Target, a RidA family protein from Actinomycetota: MTERPYSLFRKIDNFVVTSGALGLDPDQYGAKLVEGGVLEQLSAALRNAEGILMEAGLTRKNVFKANMYLTSLDELTSCNELWLKFFEDPRPVRTTVAVLELPRKALVEIELWAHINTPG

Starting binder, a nanobody: EVQLVESGGGLVQTGDSLRLSCAASGSTGSMNFAAWFRQAPGKQRELVARVFVGYPTKYADFAKVRFTISRDTAKQTVYLQMSSLRPEDTAVYYCAVVIGLDGYWGQGTQVTVSS

A model of the two together, with the target as the first chain:
């Protein structure tokens, strides 16, 4: 039983900011990245981020800013194809960077910023 | 398309119990997040309880002793067992789930607790 050193999200006024979401296996308690490459991990990370938003009472439609952290940009085009299926218009603004390393040797990590809206 | 069907609400008296159900139909994806929210008239919607794979189950302070969230992943159904109901529990209760990549909200079920 390990205490998490950060919140899943913080809600300050009308803004919600999520903790970074990794592509964790939904069938394993907190421990393991999904099998596969960056696309499988991105899919799982987006699913996990949606859960964090839902806990805050929001959905992807409330997201106005995203950060996508990758360990390589080699498959960015494929990541963008998946991204376009997840975020419809109007899409959040996005910063994408390659970083040296992510926690658990993850290939992708997603951070989302949202603003409170009436649920649709 | 996925549809959420909430049931089990109604009019009850103080001290009664109710079991809310929320069944997701039309999807075969994994349900990694499931929650109940409630909204009383003139109030903001608030989390009651949630199950989130990889995280401890969470309850609002008012729910910790009296309510239990559970799910049956084979039936893609989430439940809220409510006991010792009070008039302040009167609200529309909403189910929320993430299945596959997508989040879904139910239309709500009314719970009314009379004194």

The site centres on a target helix carrying Arg47, Asn48, Glu50, Gly51, Ile52, Met54 and Glu55. Nearby are Arg60 and loops carrying Arg4, Leu8 and Pro26. The nanobody meets this surface with all three CDR loops and its framework residues Phe37 and Trp105. Numbering is sequential along each chain and follows no antibody scheme. Every structure here is predicted, and every effect comes from comparing those computed interfaces, with nothing measured.

Round 1 makes Asn32Phe in CDR1, where the asparagine rests against target Pro26 and Arg47 and hydrogen-bonds to Asn48. The mutation is predicted to be affinity-neutral, and the starting design stays. The ring lies against the same three residues without the hydrogen bond, and binder Val53 picks up target Tyr29. Added packing may offset the lost polar contact.

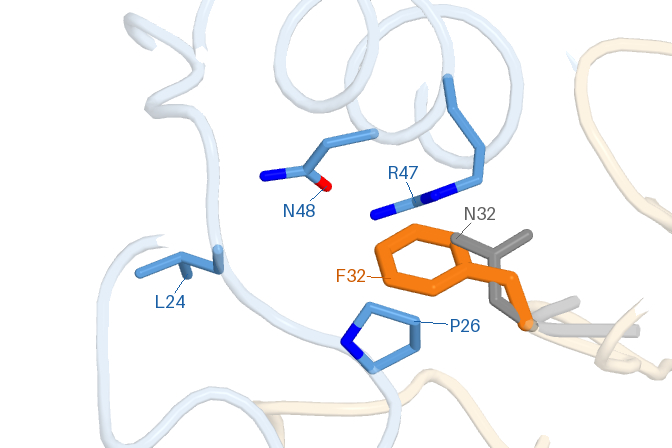
Asn32Phe, with the old side chain in gray, the new one in orange, and target Leu24, Pro26, Arg47 and Asn48 in blue. Dashes in these pictures mark polar contacts in a single prediction; the description keeps to bonds found in a majority of the models.

Round 2 makes Leu101Ile + Asp102Glu + Gly103Thr + Tyr104Arg in CDR3. Leu101 contacts target Ser43 and Arg47, and its backbone bonds to target Arg60, which also forms a salt bridge with Asp102. The Gly103 backbone bonds to target Glu50, and Tyr104 grazes target Met54. The variant is expected to bind far worse and is dropped. It has no reliable placement on the target, and no single mutation can be blamed.

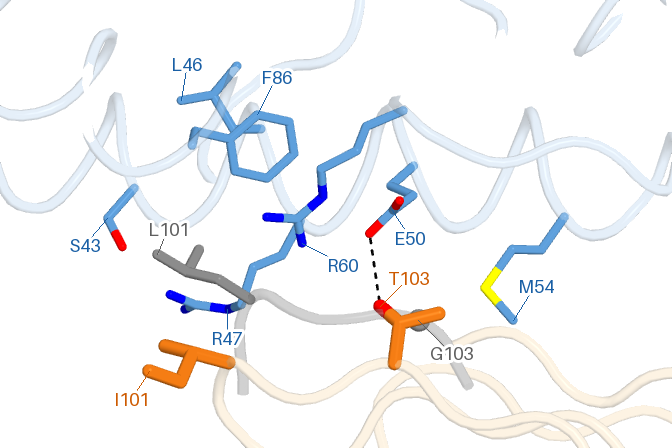
Leu101Ile + Gly103Thr near target Ser43, Arg47, Glu50, Met54 and Arg60.

Round 3 makes Gly103Ala, at the residue whose backbone bonds to target Glu50. Predicted binding is sharply reduced, and glycine stays. No dependable pose emerges. A methyl group may crowd the target helix or disturb the turn in this version of CDR3.

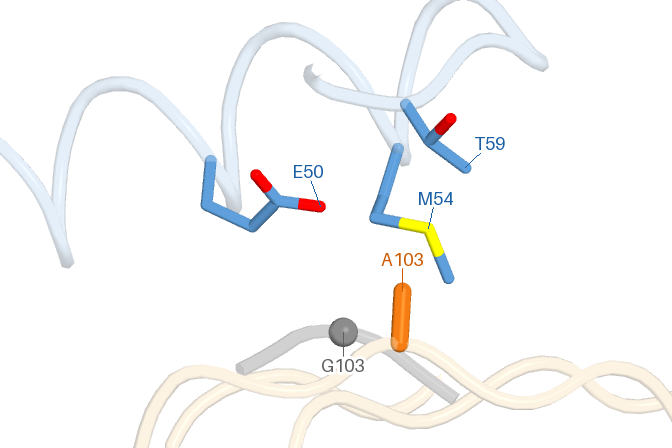
Gly103Ala near target Glu50, Met54 and Thr59.

Round 4 makes Phe52Val in CDR2, where the ring covers target Leu8, Gly51 and Ile52. The computed verdict is strongly detrimental, so phenylalanine stays. The binder's position becomes uncertain. Valine is probably too short to fill this nonpolar patch, where target Gly51 leaves room on the helix surface.

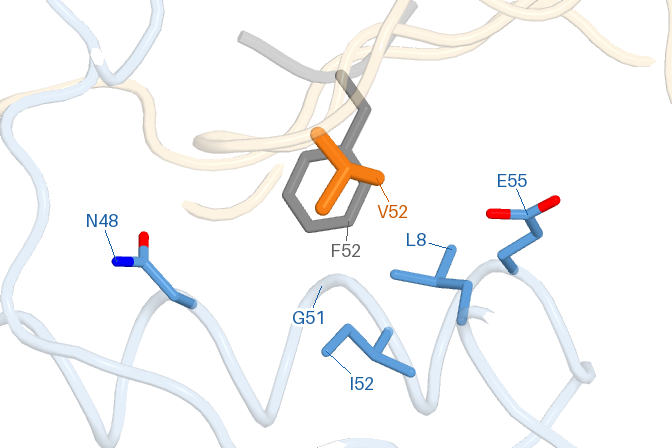
Phe52Val near target Leu8, Gly51 and Ile52.

Round 5 makes Val53Tyr + Gly54Met + Val98Ala + Gly100Trp. In CDR2, Val53 touches target Pro26, and Gly54 skims target Arg4 and Gln28 to Gly30. In CDR3, Val98 meets target Glu50, and Gly100 brushes target Arg47. The prediction amounts to a large setback, and the set is dropped. No trustworthy complex results. Three larger side chains could overcrowd the interface, but their effects cannot be separated.

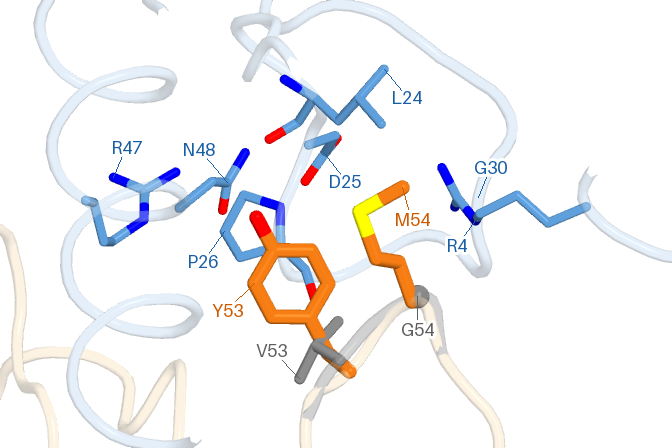
Val53Tyr + Gly54Met, laid onto the earlier design's pose, near target Arg4, Leu24, Pro26 and Gly30.

Round 6 makes Phe52Ile, again replacing the ring over target Leu8, Gly51 and Ile52. The mutation is modelled as strongly affinity-reducing and is discarded. As with valine, the pose is unresolved. Being hydrophobic seems insufficient here: a β-branched side chain probably cannot match the ring's reach and flat face.

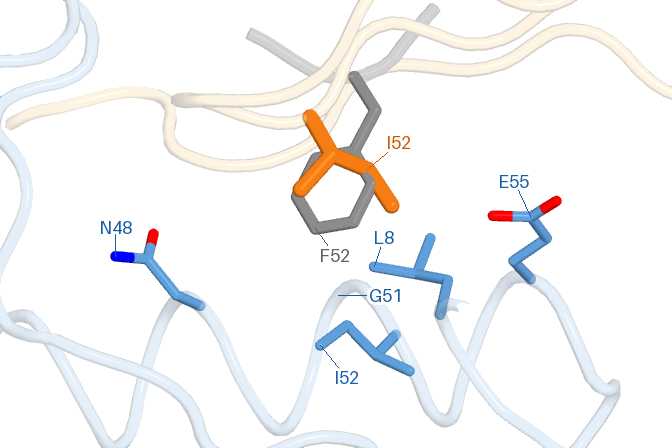
Phe52Ile near target Leu8, Gly51 and Ile52.

Round 7 makes Val98Ala alone, shortening the side chain that lies against target Glu50. With it in place the nanobody is expected to bind worse, so valine stays. The pose is too uncertain to read new contacts from. Valine's two methyl groups may help seat CDR3 against the helix.

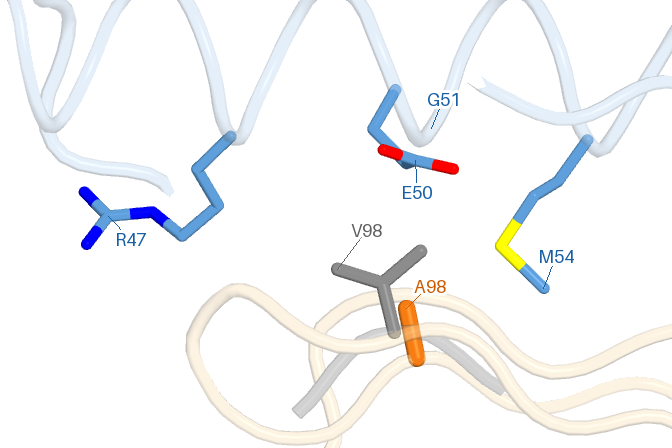
Val98Ala near target Arg47, Glu50, Gly51 and Met54.

Round 8 makes Val53Leu, at the CDR2 position touching target Pro26. Predicted binding is improved, and this becomes the best design so far. Leucine contacts target Leu24, Asp25 and Asn48. Its extra length likely lets it reach between the target's loop and helix.

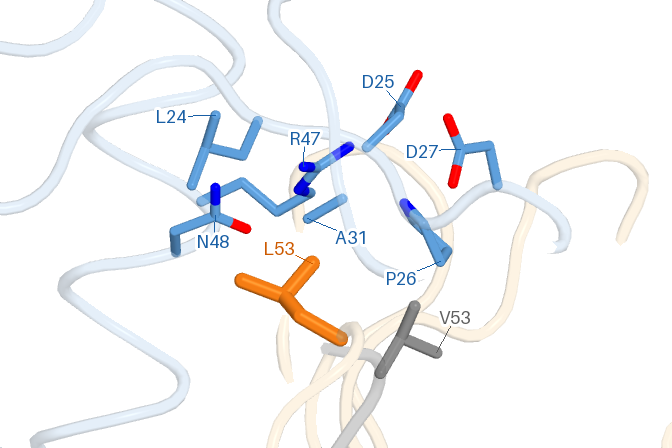
Val53Leu near target Leu24, Asp25, Pro26 and Asn48.

Round 9 adds Phe33Lys + Phe52Ser + Gly100Trp + Asp102Lys to the Leu53 design. Phe33 in CDR1 covers target Gly51, Met54 and Glu55, while Phe52 now meets target Leu8, Asn48 and Ile52. Gly100 grazes target Arg47, and Asp102 pairs with target Arg60. The computed verdict is heavily detrimental, and the set is dropped. No credible pose remains. Losing two rings and putting a positive charge near target Arg60 are both possible causes.

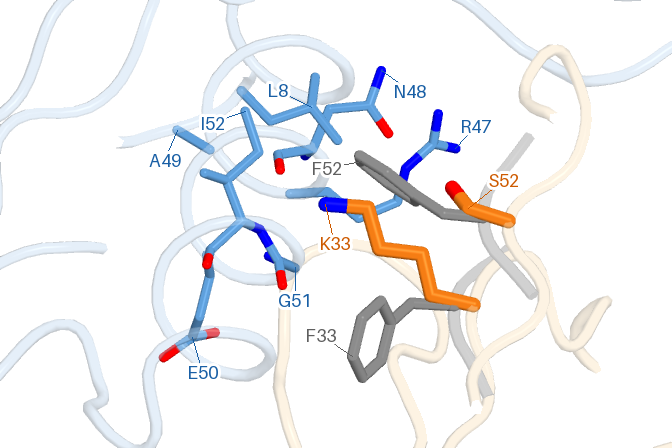
Phe33Lys + Phe52Ser, laid onto the earlier design's pose, near target Leu8, Asn48, Gly51 and Ile52.

Round 10 makes Phe33Met + Gly54Leu + Tyr55Phe + Tyr104Trp. Phe33 sits on the target helix, and Tyr55 in CDR2 lies against target Arg4 and Leu8. Gly54 and Tyr104 only brush target Gly30 and Met54, respectively. In sum, this is a major predicted setback and is not kept. The binder cannot be placed reliably, so contacts do not explain which mutation matters.

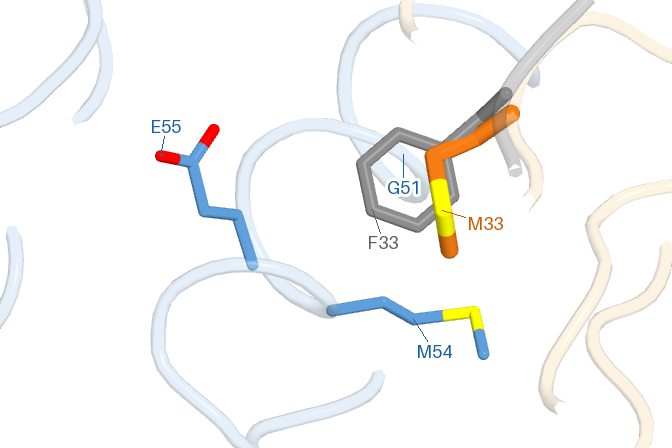
Phe33Met near target Gly51, Met54 and Glu55.

Round 11 makes Phe33Asn + Phe52Met + Gly54Asn + Gly103Ser. Both phenylalanines lie on the target helix, Gly54 skims target Gly30, and Gly103 now lightly touches target Glu50, Met54 and Arg60. The combination is predicted to reduce affinity greatly and is discarded. Its pose is uncertain. Loss of aromatic packing is a reasonable suspect, though no mutation is isolated.

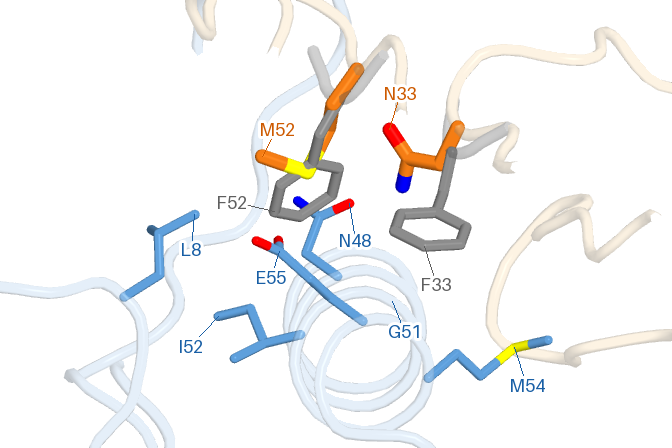
Phe33Asn + Phe52Met, laid onto the earlier design's pose, near target Leu8, Gly51, Ile52 and Met54.

Round 12 makes Asn32His + Gly100Glu + Asp102Gly + Gly103Ser. Asn32 now hydrogen-bonds to target Asp25 and rests on Pro26 and Arg47. Asp102 holds its salt bridge to target Arg60, while Gly100 and Gly103 make only glancing contact with the helix. The variant is expected to bind better, and all four mutations join Leu53 in the best design so far.

His32 keeps the packing and hydrogen-bonds to target Arg47. Ser103 bonds to target Glu50 and lies against it and Met54. Glu100 and Gly102 hardly touch the target, and Leu53 loses target Asn48. The new hydrogen bonds may outweigh the lost salt bridge, and glycine at 102 may give CDR3 the flexibility to accept a side chain at 103. The credit belongs to the set as a whole.

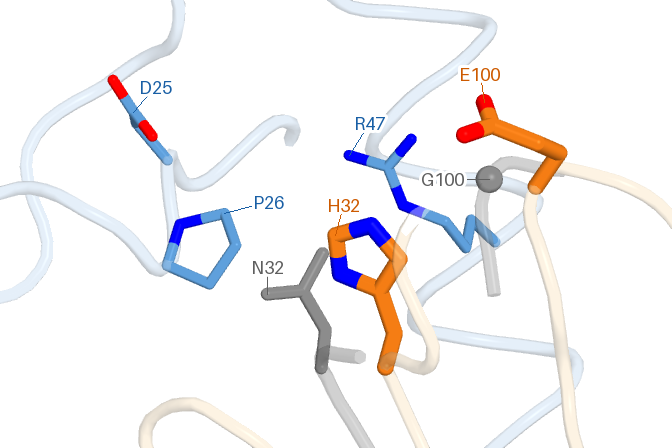
Asn32His + Gly100Glu near target Asp25, Pro26 and Arg47.

Round 13 makes Tyr104Ser, replacing a CDR3 ring that just grazes target Met54. Modelled binding is improved, and the mutation is carried forward. Serine makes equally little contact, but the interface adjusts elsewhere. Binder Ser30 gains target Pro26, and His32 gains target Ala44 and moves its hydrogen bond from Arg47 to Asn48. Binder Phe37 and Phe52 lose target Gly57 and Gly51, respectively. The benefit seems indirect, perhaps through better seating of CDR1.

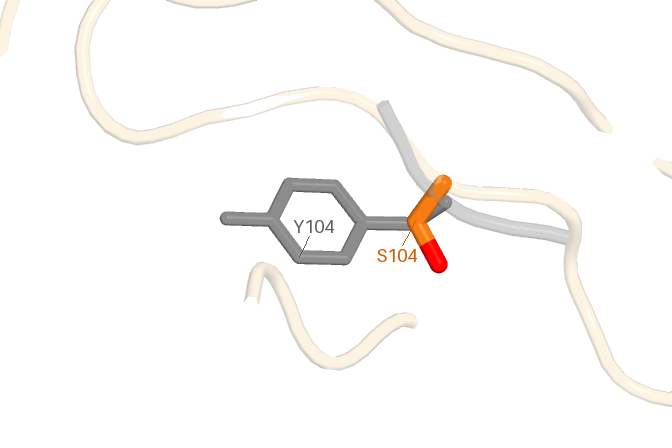
Tyr104Ser, with no target residue close enough to be drawn.

Round 14 makes Val98Tyr, where valine now lies against target Arg47 and Glu50. The computed verdict is strongly detrimental, and valine stays. Tyrosine keeps both contacts and adds target Met54. Binder Phe37 and Phe52 regain their glycine contacts, but Ser30 loses target Pro26, and His32 loses target Ala44 and its bond to Asn48. The bulky ring may tilt the nanobody at the expense of CDR1. Together with the alanine result, this suggests a narrow size preference at 98.

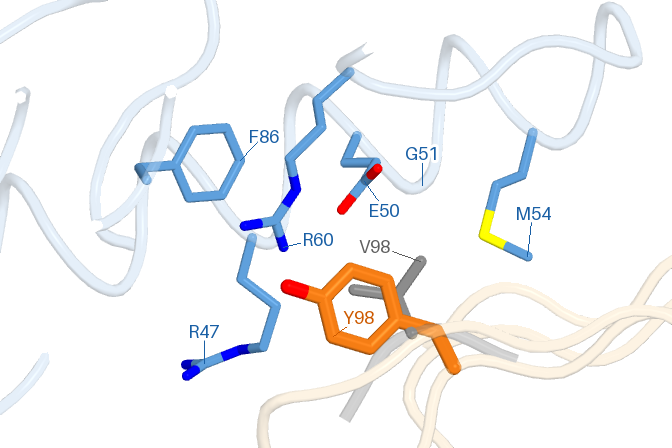
Val98Tyr near target Arg47, Glu50 and Met54.

Round 15 makes Arg50Thr in CDR2, where arginine lies along target Glu55 and forms a salt bridge with it. The prediction is a setback, and arginine stays. Threonine still touches Glu55 but cannot pair with its charge. A new hydrogen bond from binder Arg71 to the backbone of target Pro26 apparently does not make up the loss.

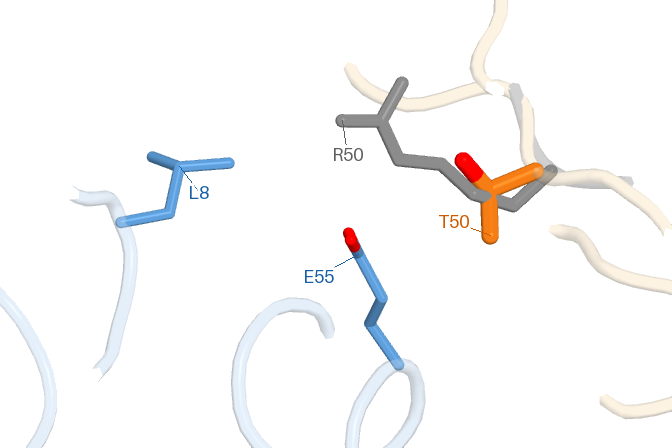
Arg50Thr near target Leu8 and Glu55.

Round 16 makes Arg50Tyr + Pro56Tyr + Val98Gln + Ser103Phe. Arg50 pairs with target Glu55, and Pro56 in CDR2 has no consistent contact. Val98 touches target Arg47 and Glu50, while Ser103 bonds to target Glu50 and rests on Met54. The set is predicted to be strongly affinity-reducing and is dropped. The binder shifts: Tyr50 and Phe103 meet target Tyr29, Tyr56 meets target Pro26 and Asp27, and Gln98 skims the same loop. Binder Phe33 and Phe37 both lose target Glu55. The new loop contacts seem a poor substitute for the hold on the helix.

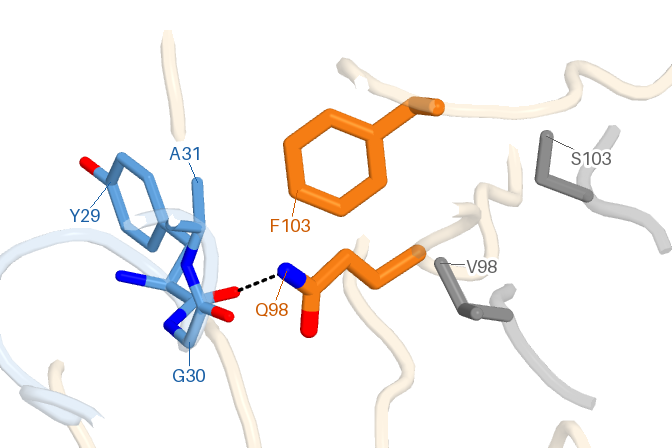
Val98Gln + Ser103Phe, with the old binder laid onto the new pose, near target Tyr29, Gly30 and Ala31.

The best design overall comes from round 13 and carries Asn32His + Val53Leu + Gly100Glu + Asp102Gly + Gly103Ser + Tyr104Ser. Its interface is modelled with confidence, and it is predicted to bind far better than the starting nanobody.

Final binder: EVQLVESGGGLVQTGDSLRLSCAASGSTGSMHFAAWFRQAPGKQRELVARVFLGYPTKYADFAKVRFTISRDTAKQTVYLQMSSLRPEDTAVYYCAVVIELGSSWGQGTQVTVSS

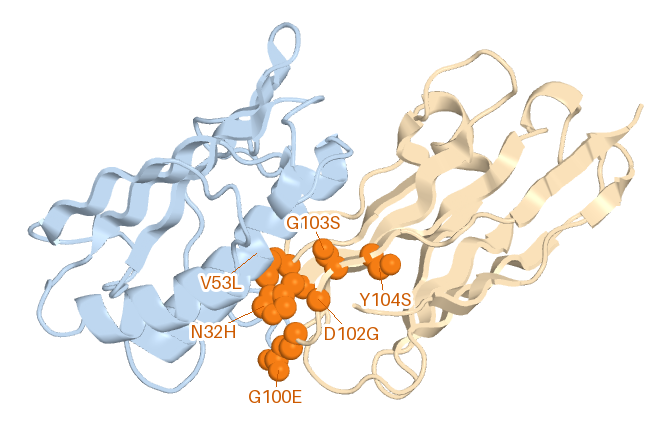
The whole final complex, with the target in pale blue, the binder in pale orange and the mutated side chains as orange spheres.

The predictions favor a binder that covers the target helix with aromatic rings and meets its polar residues with matching partners. Binder Phe52 lies over target Leu8 and Ile52, and neither valine nor isoleucine substitutes for it. Phe33 covers target Gly51 and Met54, though it is never changed alone. Target Glu55 pairs with binder Arg50 and Lys58, and the positive charge at 50 appears to matter. Position 53 favors leucine over valine for reaching the loop around target Leu24, and position 98 favors a mid-sized side chain such as valine. His32 and Ser103 supply hydrogen bonds to target Asn48 and Glu50, and are supported as a set with Glu100 and Gly102. At 104, a small serine is preferred to tyrosine.

The predictions argue against removing the ring at binder position 52, shrinking or greatly enlarging 98, putting alanine at 103 in the original CDR3, and trading contacts on the target helix for contacts on the neighbouring loop.